# A nanobody against a DUF3459 domain-containing protein

The target was a DUF3459 domain-containing protein from Lactobacillus delbrueckii, possibly represented here by a single domain. Every structure and outcome below came from computation, and no binding was measured.

Target sequence: KSTRCYGKCSIYSCNWRIYYFYKKLIALRHQERILTDGSFELLDTADAVMAYHRENAEDKWLVVCNLTGEEQEVFLPDKVKEVLLANGPVPEDLSAAVLPAYVAFLCRVKK

Starting nanobody: QVQLQESGGGLVQAGGSLRLSCAASGNLDINRLMGWYRQAPGKEREFVAAILRRGETNYADSVKGRFTISRDNAKNTVYLQMNSLKPEDTAVYYCASTTYGYWGQGTQVTVSS

Computed backbone of the complex, before any changes:
């Protein structure tokens, strides 16, 4: 659990907002090659927040998920270009971000 | 009702130092994410520094190694120590508690060459 937080969502242990976000994200993988073939980089965040990049020659995408029922504070290195999927508010300033409980989002970011 | 009050700004020569203070009212808990931002005339407000509840810090690239954010919970105050100041650091500096959406009124820092 402590070594890898992303992808641990199941119907018995996962909030329904997180479940629906991942269900939609999985559906996007059928349509978007960056989510299947792009490089992957897990960001160094607290265990409660899962964040990673997917990147190819054209685009860089950021996925962020607060896995808990508590607000979480995080520093993320990216500048948002476009929100592609979200189950709640996306922070305007990722350099000093507050994530409400169970918020998850996918966005295109500056490379 | 003012929740955050900045002080310590002023005129300083390039290479100089200033320490900004951000005093919070007693009912505002600063043991959370707190940040400093700045805005120069005609420019958008930009991130300067932040400190998390647990004390981890982040800085804009333009100020890394020169500015230090800190917090004194006993005094309910957040600080920004600014060293090696440059004319491009000239701006109004704002303290913020983004969890609650509170912003101070700002304090002017002017760095002359």
């Amino acid at each position: 659990k402590s070594t890898r937080c992303y992808g641990k969502c199941s119907i018995y242990s996962c909030n329904w907002r997180i479940y629906y976000f991942y269900k939609k994200l999985i559906a996007l993988r059928h349509q978007e090659r960056i989510l299947t073939d792009g490089s992957f980089e897990l960001l160094d965040t607290a265990d409660a927040v899962m964040a990673y990049h997917r990147e190819n020659a054209e685009d860089k995408w950021l996925v962020v998920c607060n896995l808990t029922g508590e607000e979480q504070e995080v520093f993320l290195p990216d500048k948002v270009k476009e929100v592609l999927l979200a189950n709640g508010p996306v922070p305007e300033d990722l350099s000093a971000a507050v994530l409400p409980a169970y918020v998850a989002f996918l966005c295109r970011v500056k490379k | 009702q003012v929740q955050l009050q900045e002080s310590g700004g002023g005129l300083v020569q390039a290479g100089g130092s200033l320490r900004l203070s951000c005093a919070a009212s007693g009912n505002l808990d600063i043991n959370r994410l707190m940040g400093w931002y700045r805005q120069a005339p005609g420019k958008e407000r930009e991130f300067v520094a932040a400190i998390l509840r647990r004390g981890e810090t982040n800085y804009a690239d333009s100020v890394k190694g020169r500015f230090t954010i800190s917090r004194d919970n006993a005094k309910n105050t957040v600080y920004l120590q600014m060293n090696s100041l440059k004319p491009e650091d000239t701006a109004v500096y704002y303290c913020a508690s983004t969890t609650y959406g509170y912003w101070g009124q700002g304090t002017q820092v002017t760095v002359s060459s």

Residues are numbered sequentially along each chain, without an antibody numbering scheme. The starting design sat on a patch formed by the target's strand residues E73 and V98 and loop residues E71, F75, D93, S95 and A96.

In the binder's CDR1, R32 formed a salt bridge with target E71, while L33 lay against E73, A96 and V98. The backbones of binder L33 and R53 both hydrogen-bonded to E73. CDR2 gathered A50, L52, E56 and N58 around the ring of target F75, and N58 also hydrogen-bonded to the backbone of S95. From the framework, Y37 reached target D93 and F47 rested on S95 and A96. Each candidate made one mutation in the running best and was compared with it.

## Candidate 1: L33->E

With L33->E in CDR1, predicted affinity fell sharply, and the mutation was discarded. The leucine had packed against target E73, A96 and V98, whereas the variant could not be placed reliably on the target. Glutamate probably brought an unwelcome charge into a largely nonpolar spot, close to the already negative E73.

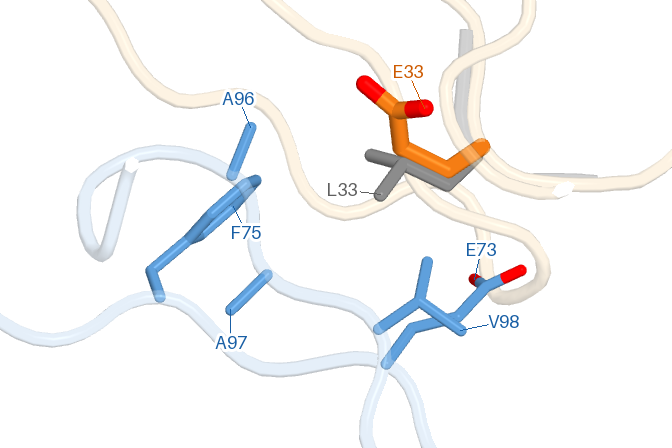
L33->E is overlaid on the earlier pose near target E73, F75, A96 and V98, with the old side chain gray, the new one orange and target residues blue. Here and below, any dashes link polar atoms that lie close in one sampled model; a bond that most other predictions lack is treated as absent in the text.

## Candidate 2: R32->L

The neighboring mutation, R32->L, was predicted to bind worse and was not kept. Arginine had paired with target E71, and without it the model found no dependable binding arrangement. Leucine offers neither charge nor side-chain hydrogen bonds, so losing the salt bridge was the likely cost.

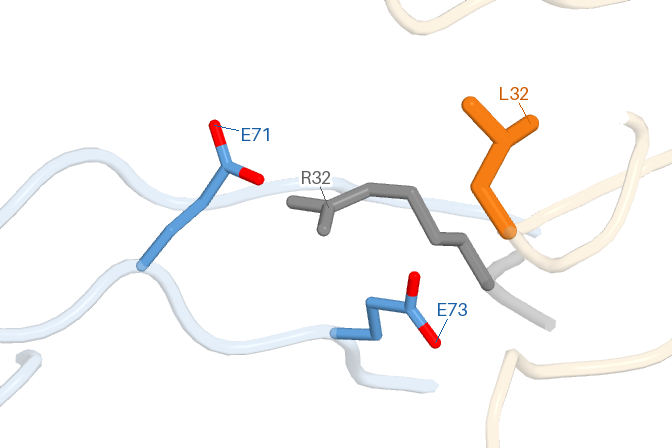
Binder R32->L is shown with target E71 and E73.

## Candidate 3: T57->K

T57->K in CDR2 left predicted affinity about level, so the running best stood. Both threonine and lysine only grazed target F75, and the added positive charge found no partner. Elsewhere, binder F47 lost its contact with target A96, with little apparent consequence.

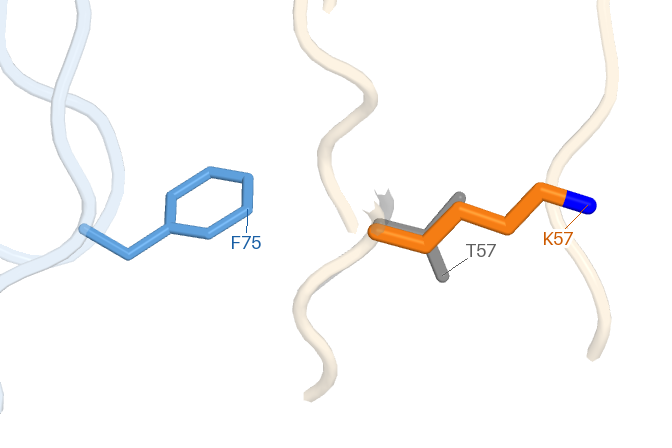
Binder T57->K appears beside target F75.

## Candidate 4: A50->L

The A50->L candidate was far inferior by the score and was dropped. This CDR2 alanine had set its methyl group against target F75, but with leucine the pose became uncertain. Although leucine often suits an aromatic neighbor, there was probably no room here for a larger side chain.

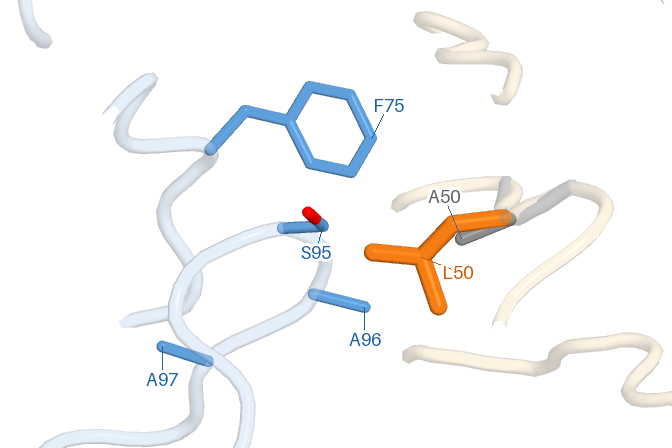
A50->L is superimposed on the earlier pose, among target F75, S95, A96 and A97.

## Candidate 5: R32->Y

R32->Y was predicted to bind much worse, and arginine stayed. The salt bridge to target E71 was gone, and no trustworthy pose emerged. Tyrosine can donate a hydrogen bond to a carboxylate, but its rigid, neutral side chain seemed a poor substitute for a flexible, positive one.

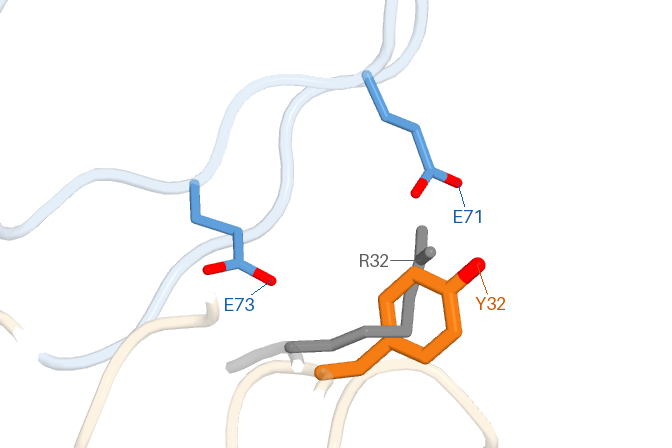
Binder R32->Y is drawn with target E71 and E73.

## Candidate 6: L52->N

Predicted affinity rose with L52->N in CDR2, and this candidate became the running best. Asparagine packed against target E73 and F75, just as leucine had. The new contacts appeared nearby: binder L33 now reached F75, and binder R53 hydrogen-bonded to the backbone of target E71.

A more polar side chain may have suited the charged E73 better and let the neighboring loops settle closer. That was an inference, since position 52 itself kept the same partners.

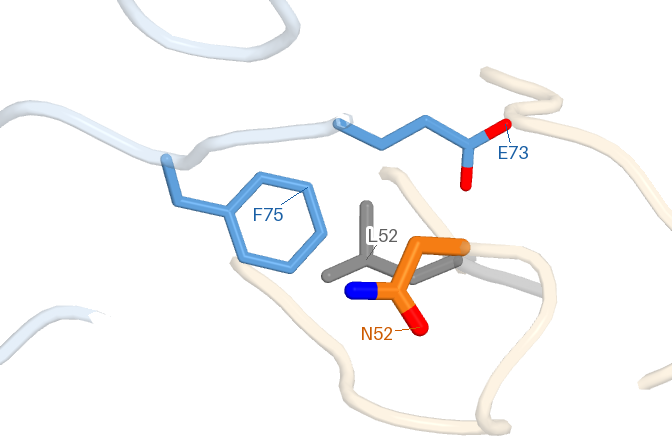
Binder L52->N is seen against target E73 and F75.

## Candidate 7: R32->Y

Made this time in the design carrying N52, R32->Y was inferior by the score and was set aside. The tyrosine merely brushed target E73, where arginine had formed a salt bridge with E71. All the replacements at this position removed a positive charge, which suggested that the ion pair was what mattered.

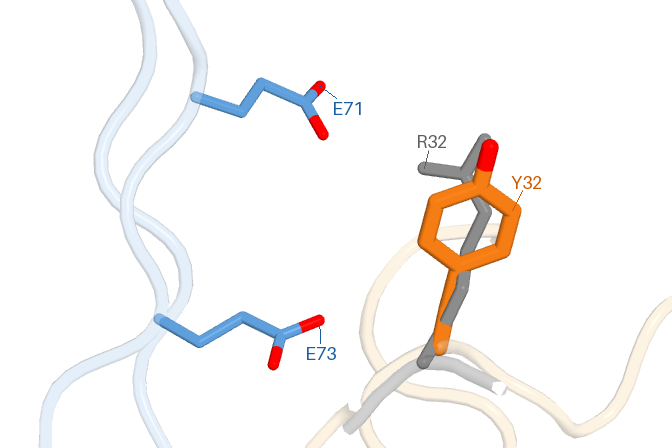
R32->Y in the N52 design is shown near target E71 and E73.

## Candidate 8: L33->F

L33->F brought a large drop in predicted affinity and was rejected. In the running best, leucine nestled among target E73, F75, A96 and A97, with its backbone hydrogen-bonded to E73. The phenylalanine variant had no well-defined placement. Hydrophobicity alone was apparently not enough, and the broad ring may have crowded a space that fitted leucine.

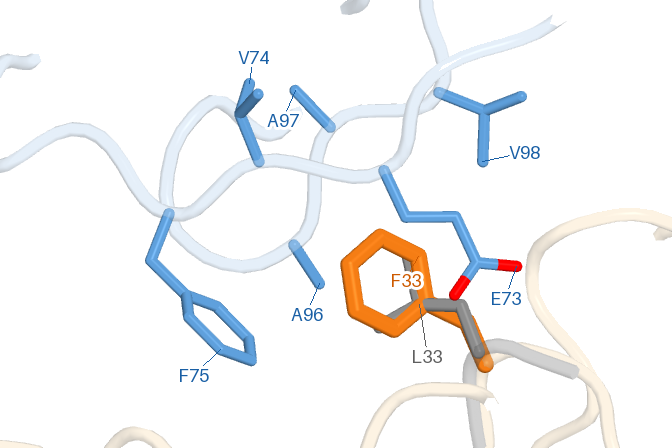
Binder L33->F is shown among target E73, V74, F75, A96, A97 and V98.

## Candidate 9: L33->D

The L33->D candidate was predicted to bind far worse, so leucine was retained. The packing against target E73, F75, A96 and A97 gave way to an unreliable pose. Aspartate branches like leucine, but its charge is costly to shield from water. Together with glutamate and phenylalanine, it suggested that this site selected for both nonpolar character and size.

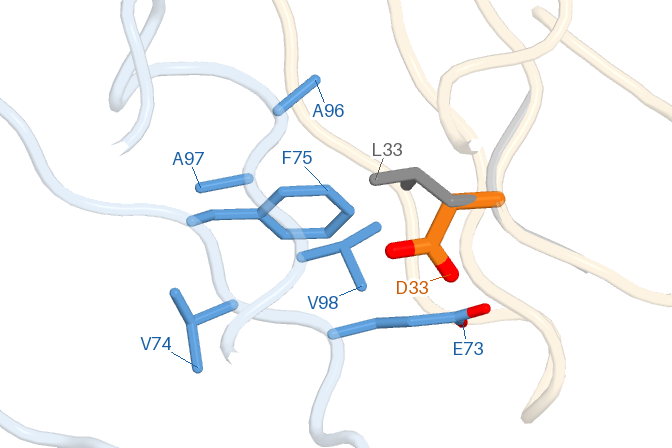
L33->D is laid onto the earlier pose, with target E73, F75 and A96 to V98 around it.

## Candidate 10: E56->Y

E56->Y in CDR2 lowered predicted affinity and was not carried forward. By this stage the glutamate made only glancing contact with target F75, and tyrosine did no more. No aromatic stacking appeared, and the contacts did not explain the decline.

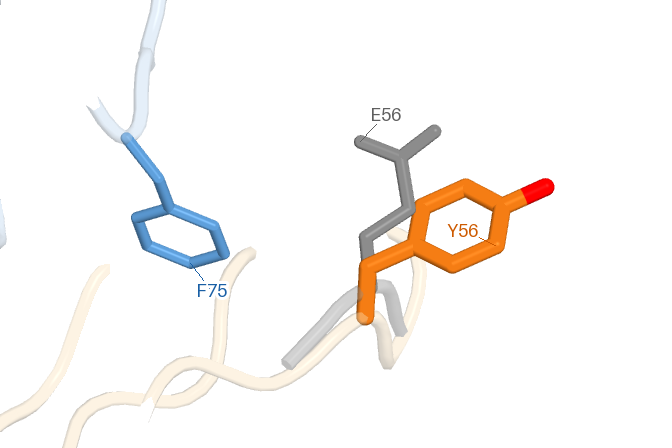
Binder E56->Y is drawn next to target F75.

## Candidate 11: R53->N

With R53->N in CDR2, the design was predicted to bind worse, and the running best was unchanged. In the N52 design, this arginine packed against target E73, formed a salt bridge with it and bonded to it through the backbone. It also hydrogen-bonded to the backbone of E71. Asparagine held no persistent contact with the target, probably because it lacked both the reach and the charge for this acidic edge.

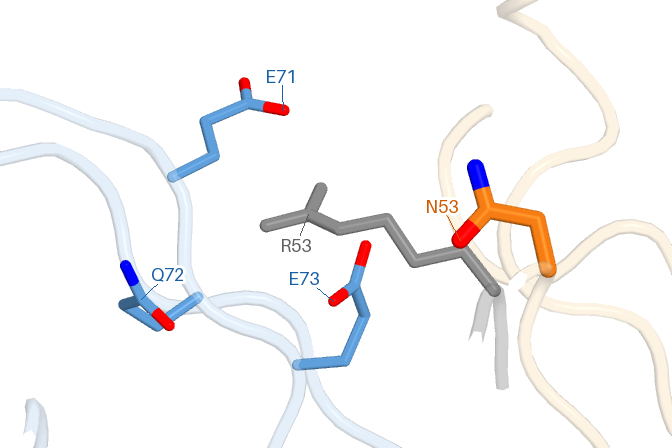
Binder R53->N is shown facing target E71, Q72 and E73.

## Candidate 12: N58->I

Predicted affinity dropped steeply for N58->I, which was discarded. The CDR2 asparagine had both leaned on target F75 and hydrogen-bonded to the backbone of S95. With isoleucine, the model could not settle on a credible complex. A hydrocarbon side chain could in principle pack against the ring, but could not supply that hydrogen bond.

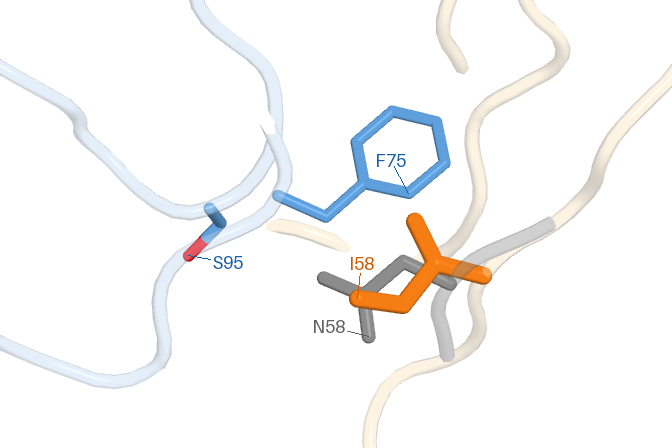
Binder N58->I appears with target F75 and S95.

## Candidate 13: I51->V

I51->V in CDR2 was about equal by the score and was not adopted. Either residue had only marginal contact with target F75. Shortening the side chain by one carbon seemed to matter little at a position so weakly engaged.

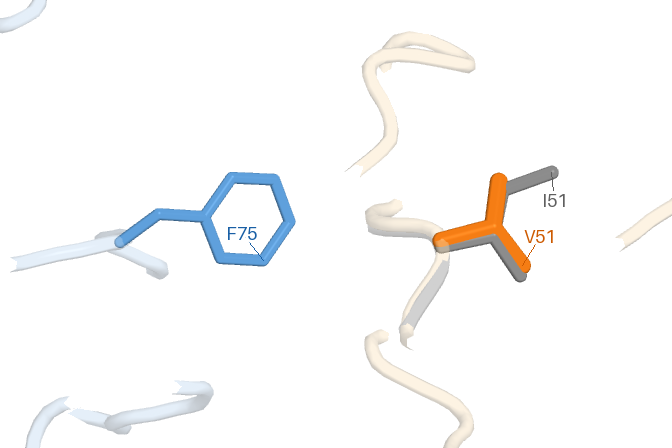
Binder I51->V is pictured near target F75.

## Candidate 14: N58->F

The N58->F candidate was much inferior by the score, and asparagine remained. Its contacts with target F75 and S95 were replaced by no convincing pose, despite the possibility of pairing aromatic rings. Phenylalanine, like isoleucine, added nonpolar bulk and removed the amide. The lost hydrogen bond, crowding or both could account for these results.

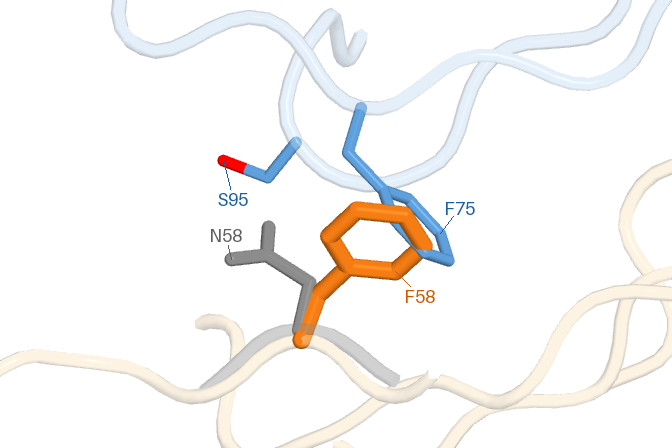
N58->F is overlaid on the earlier pose beside target F75 and S95.

## Candidate 15: T98->I

T98->I in the binder's CDR3 was predicted to bind better and became the running best. Isoleucine, like threonine, only skimmed target A96. Meanwhile, the hydrogen bonds from binder Y37 to target D93 and from binder R53 to the backbone of E71 disappeared, so neither seemed essential. A more hydrophobic residue may have suited the surroundings of A96 or steadied CDR3, but the contacts left the gain unexplained.

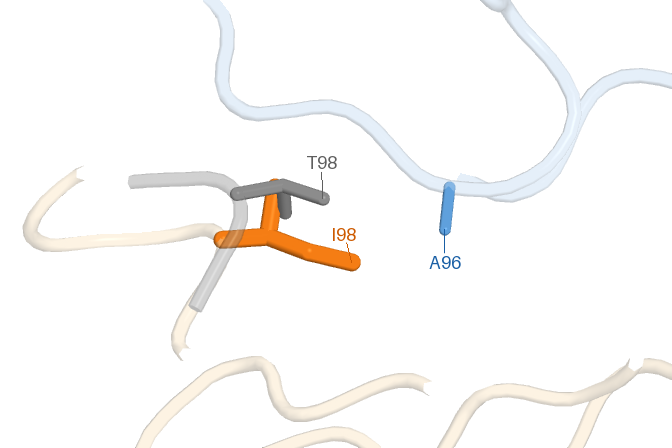
Binder T98->I is shown close to target A96.

## Candidate 16: T57->V

Predicted affinity was essentially unchanged by T57->V, and threonine was kept. Valine swapped a hydroxyl for a methyl group and made the same faint contact with target F75. Since lysine had also been tolerated, this side chain probably contributed little to recognition.

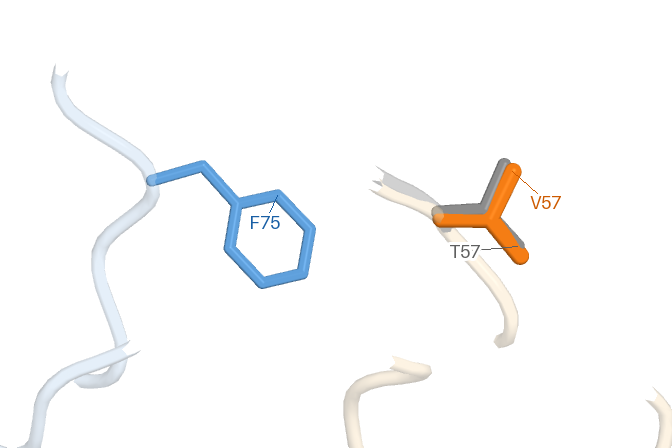
Binder T57->V is drawn alongside target F75.

## The final design

The best design overall carried L52->N and T98->I. It was far superior to the start by the score, and its interface was predicted with confidence.

Final nanobody: QVQLQESGGGLVQAGGSLRLSCAASGNLDINRLMGWYRQAPGKEREFVAAINRRGETNYADSVKGRFTISRDNAKNTVYLQMNSLKPEDTAVYYCASITYGYWGQGTQVTVSS

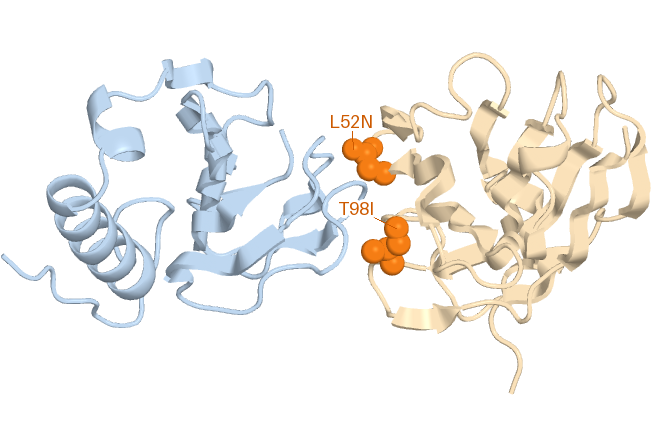
The whole final complex is shown with the target pale blue, the binder pale orange and the side chains that differ from the start as orange spheres.

## What this target wants from a binder

The predictions favored a close nonpolar fit around target F75 and A96 to V98, bordered by positive charge facing E71 and E73. On the binder, that meant leucine at 33, a small alanine at 50, and arginines at 32 and 53 to pair with E71 and E73, respectively. Asparagine was preferred at 58, where it bridged F75 and the S95 backbone, and over leucine at 52. Binder F47 remained against S95 and A96, though it was never varied.

At the margins, the predictions preferred isoleucine to threonine at binder position 98 and glutamate to tyrosine at 56, both for unclear reasons, and were indifferent to the changes tried at 51 and 57. They weighed against removing either arginine, placing an acid or an aromatic ring at 33, enlarging 50, or trading the amide at 58 for a hydrophobic side chain.